User: A lysine on one helix of the addiction module toxin RelE, from Listeriaceae, is met by both the heavy chain (HC) and the light chain (LC) of an antibody Fv.

The target sequence is: MKYDIELTNLAAKQLKKMDGSVKQMLLKGIKRLAERGDTIGKPLGGELAGCRELKFRADGLRLIYTMDNGKIVITILTIAKREDDVVFQMALNELKKEIAAAWSSSR

The starting Fv is: VH: QVQLQESGAGLVKPSETLSLTCGVAGGFNDDAYWSWIRQPPGKGLEWIGEIIGSWASNYNPSLKSRVTISVDTSKSQFSLKLSSVTAADTAVYYCARAESYRGSNYVFAYWGQGTLVTVSS VL: DIQMTQSPSILSASVGDRVTITCRASQSISNDLAWYQQKPGKAPTLVIYDANKLASGVPSRFSGTESGTEFTLTISSLQPDDFATYYCQQTIDSPYTFGQGTKLEIK

Structure prediction before any mutation:
């Protein structure tokens, strides 16, 4: 695996709630993210600049993640259905929490 | 059934890295949730973190900056590294498997025996 | 983080007594509450799952209840094997927190 994948508490909770077939599809997608995360996700802009998304078209799901520059870590911020701004607002809230945590501690 | 056993050094110097391995017998499922849990002597239990599907980890925010959990599927093992340890990290460390016990909410049905790690000069 | 508060911290009882241990969650956890038994020098073992369901191999004298955010573990007729420390745990949201424990001692 090229990247270490970390989940936020929200993303972990969201993954646990998925039924068996959806969860298996998401786990396969996360495996691809661990292997090729720098090449497969769509870059996001605006307040989410630096984040990327994966689409899971059959289930209408979006996985929003960020990559730590200079490290091999990908943090999955949220996994949720495609709604207007809802999934992106969830991602922004989680991103703000990650920035605050990084300021108060170091890896 | 599934059997878990912790191994690793029982004594770690302050500021160094605590490193433990959990050997898994009886199956290493990709959809299982593998956790590390610790218990300071005479105190309660603290969940450290989990690794899901061998690739995705989720850590206790209080420890996140110092914790790495990883899997070696070829050896049926998962591991804990906890960096920059202090005396406060002295505890019995357990590995455990969380699962949907009988179709239920996730619980820790399988635990290792635990191993004491002492952080001392 | 969800705080799990157990009471009492220490409970002294005799063989044959009916004992009750209480666990309160700081917010709703639905029925995502487990009880574990731990004997000195041993790992915890599962007693109750889903707040009120008996784990495999656990004697029927053990039972669990829930009311809102308050959960109980009851042993209807205490046996020598039941003297141990008991922990509740929630797994609805990470970090998956435990109560501080209740030590059940022989009187």
């Amino acid at each position: 695996m090229k990247y270490d994948i970390e989940l936020t508490n929200l993303a972990a909770k969201q993954l646990k709630k998925m039924d068996g077939s959806v969860k298996q599809m998401l786990l396969k997608g996360i495996k691809r993210l661990a292997e090729r995360g720098d090449t497969i996700g769509k870059p996001l802009g605006g307040e989410l600049a630096g984040c990327r998304e994966l689409k899971f078209r059959a289930d209408g799901l979006r996985l929003i993640y960020t990559m730590d520059n200079g490290k091999i870590v990908i943090t999955i911020l949220t996994i949720a259905k495609r709604e207007d701004d809802v999934v992106f607002q969830m991602a922004l809230n989680e991103l703000k929490k990650e920035i605050a945590a990084a300021w108060s501690s170091s890896r | 059934q599934v059997q878990l056993q912790e191994s690793g050094a029982g004594l770690v110097k302050p500021s160094e890295t605590l490193s433990l391995t959990c050997g898994v017998a009886g199956g290493f499922n990709d959809d299982a949730y593998w956790s590390w849990i610790r218990q300071p002597p005479g105190k309660g239990l603290e969940w450290i973190g989990e690794i899901i599907g061998s690739w995705a980890s989720n850590y206790n925010p209080s420890l996140k900056s110092r914790v790495t959990i990883s899997v070696d599927t070829s050896k049926s093992q998962f591991s804990l590294k906890l960096s920059s340890v202090t005396a406060a990290d002295t505890a019995v460390y357990y590995c455990a498997r969380a699962e949907s016990y009988r179709g239920s909410n996730y619980v820790f049905a399988y635990w290792g025996q635990g191993t004491l790690v002492t952080v001392s000069s | 983080d969800i705080q799990m508060t157990q009471s009492p911290s220490i409970l002294s009882a005799s063989v044959g007594d009916r004992v009750t241990i209480t666990c309160r969650a700081s917010q709703s956890i639905s029925n995502d509450l487990a009880w574990y038994q731990q004997k000195p020098g041993k790992a915890p073992t599962l007693v109750i799952y889903d707040a009120n369901k008996l784990a495999s191999g656990v004697p029927s004298r053990f039972s669990g209840t829930e009311s809102g955010t308050e959960f109980t573990l009851t042993i209807s007729s205490l046996q020598p094997d039941d003297f141990a420390t008991y922990y509740c745990q929630q797994t609805i949201d990470s970090p998956y927190t435990f109560g501080q424990g209740t030590k059940l001692e022989i009187k």

How do they fit together?

Reply: That residue is target Lys16, which lies against HC Tyr33, forms a salt bridge with HC Glu50 and hydrogen-bonds to LC Tyr96. Nearby, CDR-H2 pairs backbone to backbone with a target strand at Ile5 and Leu7. Numbering is sequential along each chain. All structures here are computed, and the outcomes reflect predicted interface quality rather than measured affinity.

User: What does tryptophan in place of HC Ser57 do?

Reply: The variant scores far below its parent, the starting design. Ser57 is the CDR-H2 residue that pairs with the target strand. With tryptophan, no reliable binding arrangement emerges, so crowding by the large ring is only a guess.

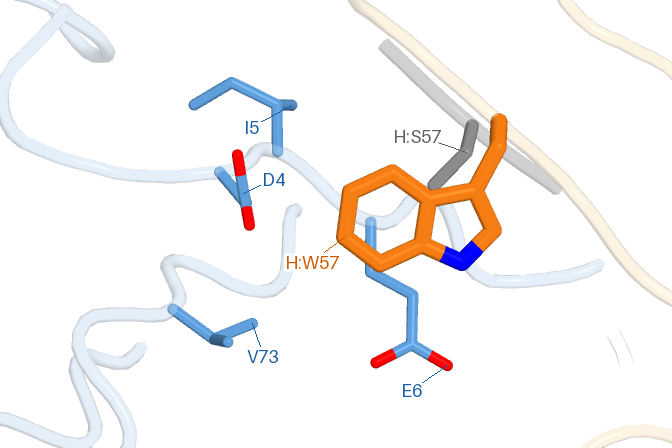
Tryptophan (orange) in place of HC Ser57 (gray), with target Asp4, Ile5, Glu6 and Val73 (blue). Each close-up shows one of several predicted models, with close polar atoms joined by dashes; a bond that most other predictions lack is treated as absent in the text.

User: And lysine in place of HC Ser57?

Reply: The predicted effect is positive, and this variant becomes the parent. Lysine keeps the backbone pairing and trades serine's side-chain hydrogen bond to target Ile5 for a salt bridge with target Asp4. The added charge plausibly helps, although HC Glu50 loses its bridge to target Lys16.

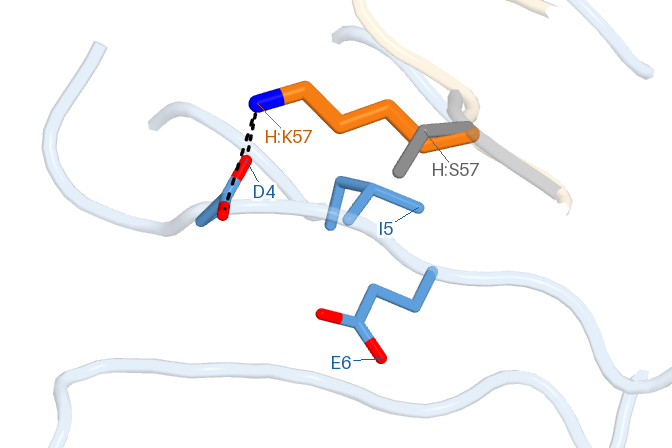
Lysine in place of HC Ser57, with target Asp4, Ile5 and Glu6.

User: How does arginine in place of HC Lys57 compare?

Reply: It scores about level with the parent, so lysine stays. The backbone pairing survives, but the bridge to target Asp4 does not. Positive charge near this acidic strand may matter more than that particular bridge.

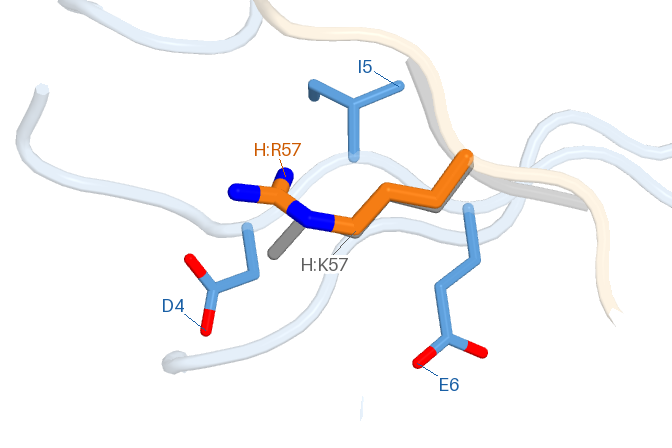
Arginine in place of HC Lys57, with target Asp4, Ile5 and Glu6.

User: What about aspartate in place of HC Tyr106, in CDR-H3?

Reply: This is expected to be a stronger binder and is carried forward. Tyrosine rests against target Lys16 and hydrogen-bonds to target Lys23, whereas aspartate forms a salt bridge with Lys16. The HC Glu50 bridge returns, and HC Ile52 shifts from target Leu15 onto Lys16. That lysine seems to suit acidic surroundings.

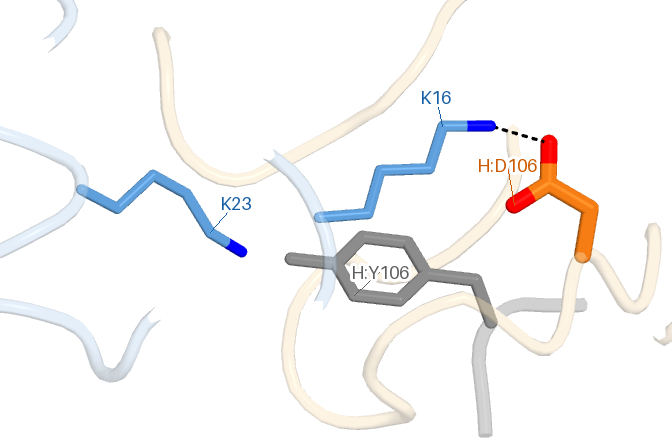
Aspartate in place of HC Tyr106, with target Lys16 and Lys23.

User: Valine in place of HC Trp55, in CDR-H2?

Reply: It scores above the parent and replaces it. Valine retains tryptophan's contacts with target Met1 and Lys31 and adds Ile30, while HC Asp30 gains a salt bridge to target Lys31. A compact hydrophobic side chain probably settles more easily against this helix.

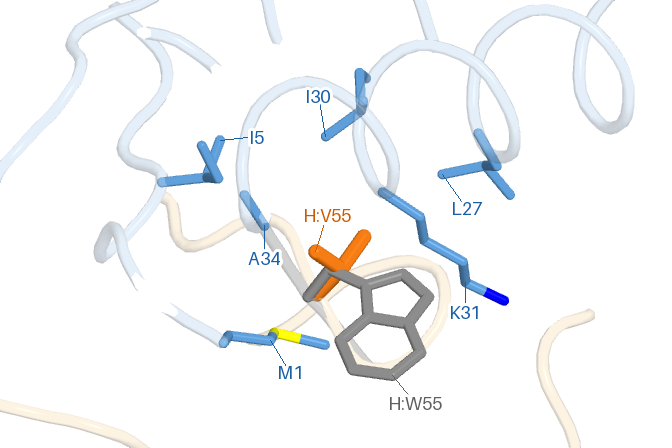
Valine in place of HC Trp55, with target Met1, Ile30 and Lys31.

User: What happens next door, with valine in place of HC Ala56?

Reply: The predicted effect is strongly negative. Alanine touches target Leu7, and valine reaches Ile30 as well. However, HC Glu50 and HC Ile52 let go of target Lys16, and HC Tyr33 loses a hydrogen bond to target Lys23. The extra bulk may push the loop out of position.

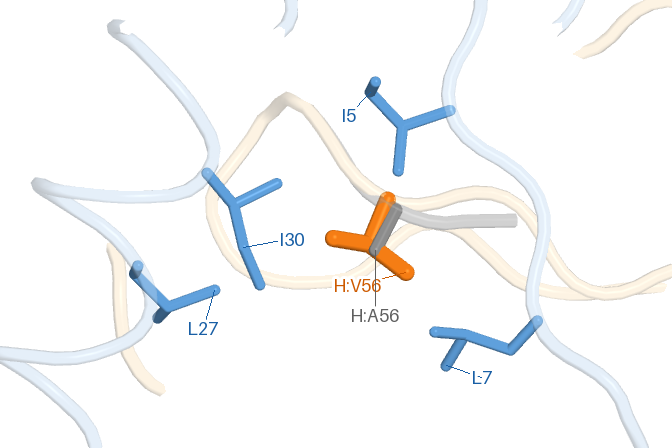
Valine in place of HC Ala56, with target Ile5, Leu7, Leu27 and Ile30.

User: Histidine in place of HC Lys57?

Reply: A much weaker binder is expected. Histidine keeps the strand pairing and touches target Glu6, but offers target Asp4 a hydrogen bond instead of a salt bridge. HC Ile52, Asn58 and Tyr59 also lose contacts. Histidine is mostly neutral, so both the lost charge and the rigid ring may contribute.

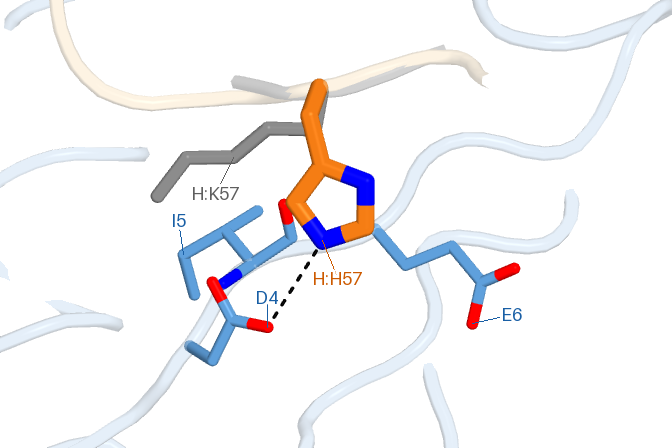
Histidine in place of HC Lys57, with target Asp4, Ile5 and Glu6.

User: How does glutamate in place of HC Tyr59 fare?

Reply: It scores far below the parent. This CDR-H2 tyrosine lies against target Glu6, and its backbone hydrogen-bonds to target Asn9. Glutamate instead brings a negative charge close to Glu6, which likely repels it. The framework residue HC Lys64 also loses its salt bridges to target Glu6 and Glu98.

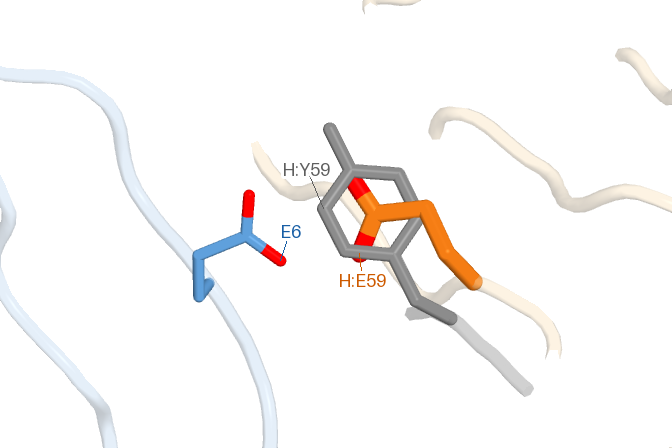
Glutamate in place of HC Tyr59, with target Glu6.

User: And glutamate in place of HC Val55?

Reply: The predicted effect is large and negative. Glutamate bridges to target Lys2 and touches Lys31 and Ala34, but gives up valine's contacts with Met1 and Ile30. The bridge from HC Asp30 to target Lys31 also goes. A new charge pair apparently cannot make up for leaving this hydrophobic patch.

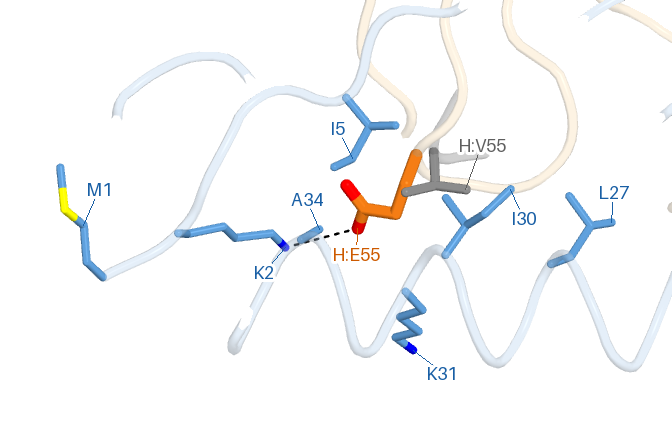
Glutamate in place of HC Val55, with target Met1, Lys2, Ile30, Lys31 and Ala34.

User: What about asparagine in place of HC Tyr59?

Reply: This variant is expected to bind far more weakly. Tyrosine's contacts with target Glu6 and Asn9 vanish with nothing lasting to replace them, and HC Asn58 loses its hydrogen bond to Asn9. Since asparagine is neutral, repulsion alone seems unable to explain this position's sensitivity.

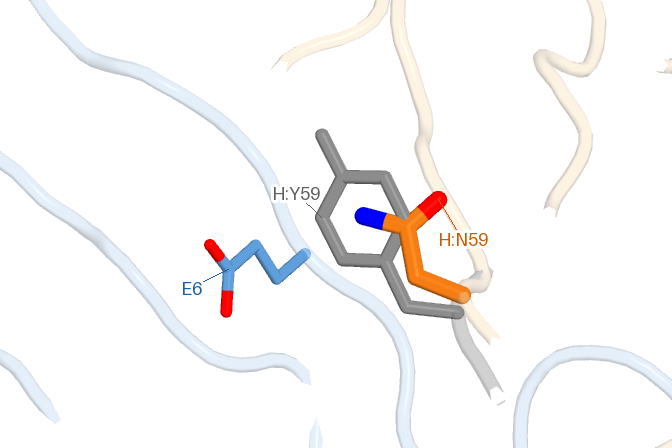
Asparagine in place of HC Tyr59, with target Glu6.

User: Glutamine in place of HC Gly53, in CDR-H2?

Reply: It scores below the parent. Glycine only grazes target Leu27 and Lys31, while glutamine rests against Leu27. That contact does not explain the drop; perhaps the loop needs glycine's backbone freedom.

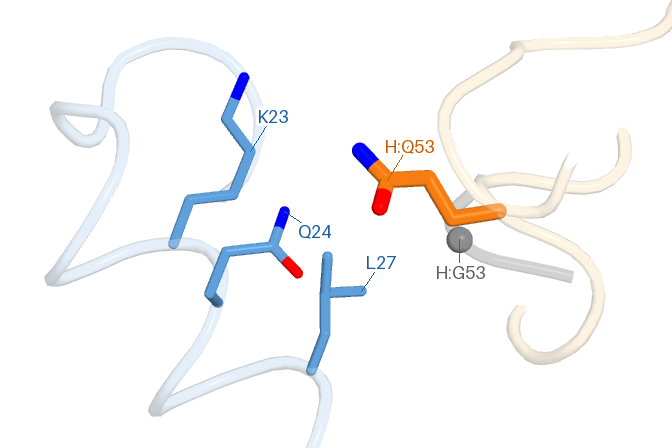
Glutamine in place of HC Gly53, with target Lys23, Gln24 and Leu27.

User: In CDR-L3, what does alanine in place of LC Pro95 do?

Reply: The predicted effect is neutral, and proline stays. Alanine sits against target Asn9, which proline only brushes. LC Ser94 exchanges its hydrogen bond to Asn9 for contacts with target Ala12 and Lys13, and LC Asp93 loses its salt bridge to Lys13. The gains and losses seem to cancel.

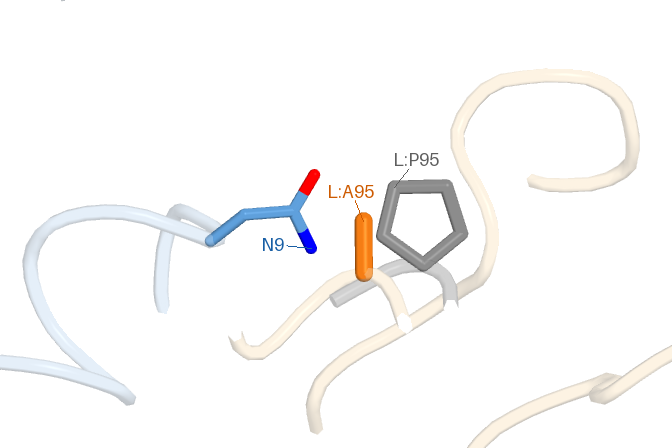
Alanine in place of LC Pro95, with target Asn9.

User: Serine in place of HC Tyr59?

Reply: A weaker binder is expected, though the drop is smaller than with glutamate or asparagine. Serine loses the contact with target Glu6 and scarcely reaches Asn9. Together, these variants suggest that tyrosine's broad ring is valuable against the strand.

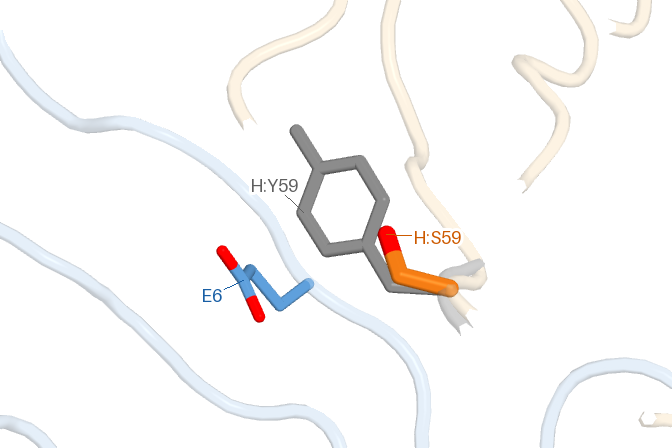
Serine in place of HC Tyr59, with target Glu6.

User: How about asparagine in place of LC Ser94?

Reply: The predicted effect is negative. Serine hydrogen-bonds to target Asn9, whereas asparagine leans on Asn9 and bonds to target Lys16. LC Asp93 loses its bridge to target Lys13. Alanine in place of LC Pro95 loses the same bonds without penalty, so these contacts do not fully explain the result.

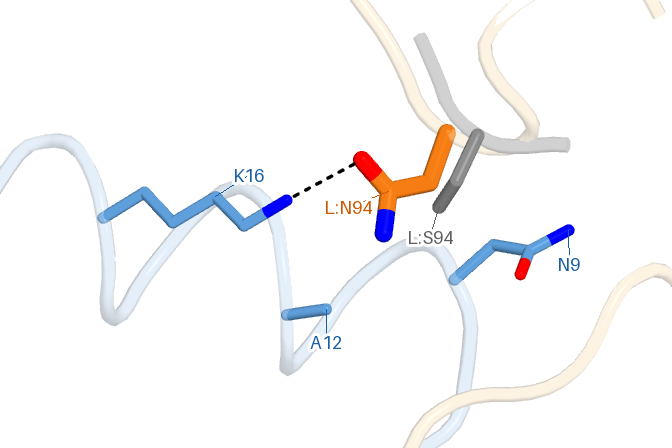
Asparagine in place of LC Ser94, with target Asn9, Ala12 and Lys16.

User: Tryptophan in place of HC Gly103, in CDR-H3?

Reply: It scores about the same as the parent and is not kept. Glycine's backbone hydrogen bond to target Lys17 disappears, and tryptophan finds no consistent partner on the target. That bond appears dispensable.

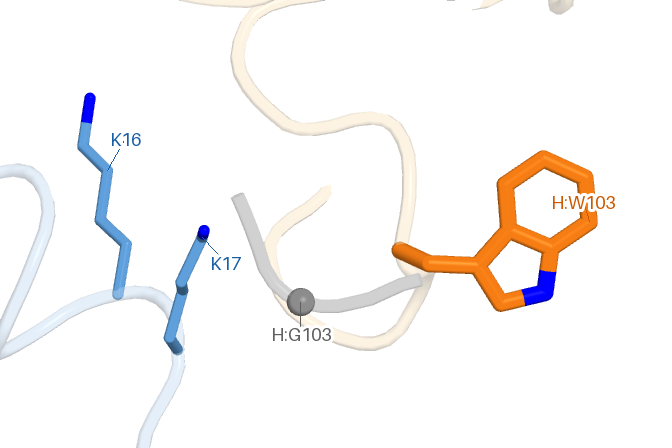
Tryptophan in place of HC Gly103, with target Lys16 and Lys17.

User: What does phenylalanine in place of LC Ile92 change?

Reply: Predicted binding is essentially unchanged, so isoleucine remains. Isoleucine makes only glancing contact with target Lys13. Phenylalanine hydrogen-bonds to that lysine through its backbone, which suggests that the ring itself adds little.

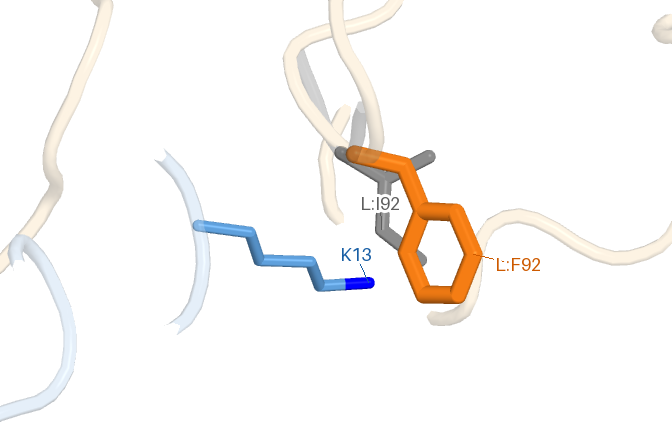
Phenylalanine in place of LC Ile92, with target Lys13.

User: And phenylalanine in place of HC Lys57?

Reply: The variant scores below the parent. Backbone pairing with target Ile5 and Leu7 persists, but the bridge to target Asp4 is gone. Arginine also lacks that bridge yet holds level, so the loss of positive charge or flexibility is the likelier cause.

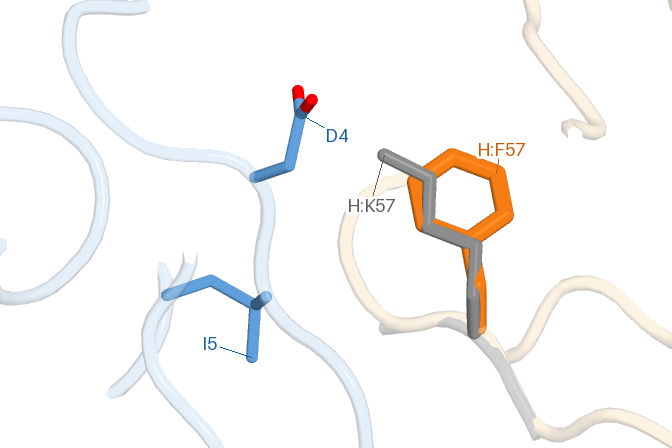
Phenylalanine in place of HC Lys57, with target Asp4 and Ile5.

User: Which design comes out best overall?

Reply: The best has valine in place of HC Trp55, lysine in place of HC Ser57 and aspartate in place of HC Tyr106. It scores far above the start, and its interface is predicted with confidence.

Its sequence is: VH: QVQLQESGAGLVKPSETLSLTCGVAGGFNDDAYWSWIRQPPGKGLEWIGEIIGSVAKNYNPSLKSRVTISVDTSKSQFSLKLSSVTAADTAVYYCARAESYRGSNDVFAYWGQGTLVTVSS VL: DIQMTQSPSILSASVGDRVTITCRASQSISNDLAWYQQKPGKAPTLVIYDANKLASGVPSRFSGTESGTEFTLTISSLQPDDFATYYCQQTIDSPYTFGQGTKLEIK

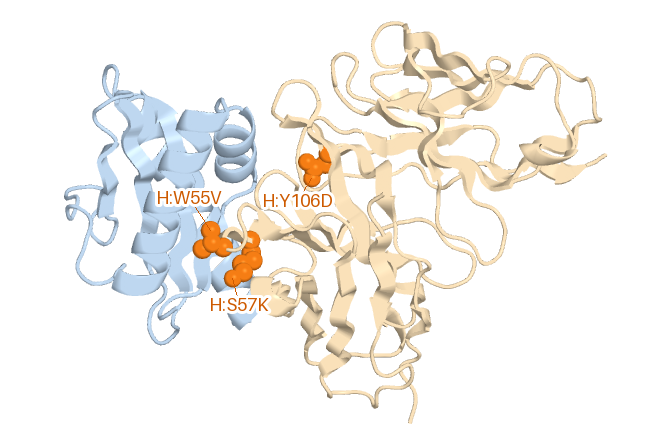
The whole final complex, with the target pale blue, the binder pale orange and the side chains that differ from the start as orange spheres.

User: What does this target want from a binder?

Reply: The predictions favor a CDR-H2 that pairs with the target strand, with a flexible, positive side chain at HC position 57 near target Asp4 and tyrosine at HC position 59 against target Glu6. They also favor a compact hydrophobic residue at HC position 55, facing target Met1, Ile30 and Lys31. Aspartate at HC position 106 joins HC Glu50 around target Lys16, while LC Ser94 suits target Asn9.

They argue against rings at HC position 57, an acid at HC position 55, acidic or small polar replacements for HC Tyr59, and extra bulk at HC Gly53 or HC Ala56. The substitutions at HC Gly103, LC Ile92 and LC Pro95 appear tolerated but bring no predicted gain.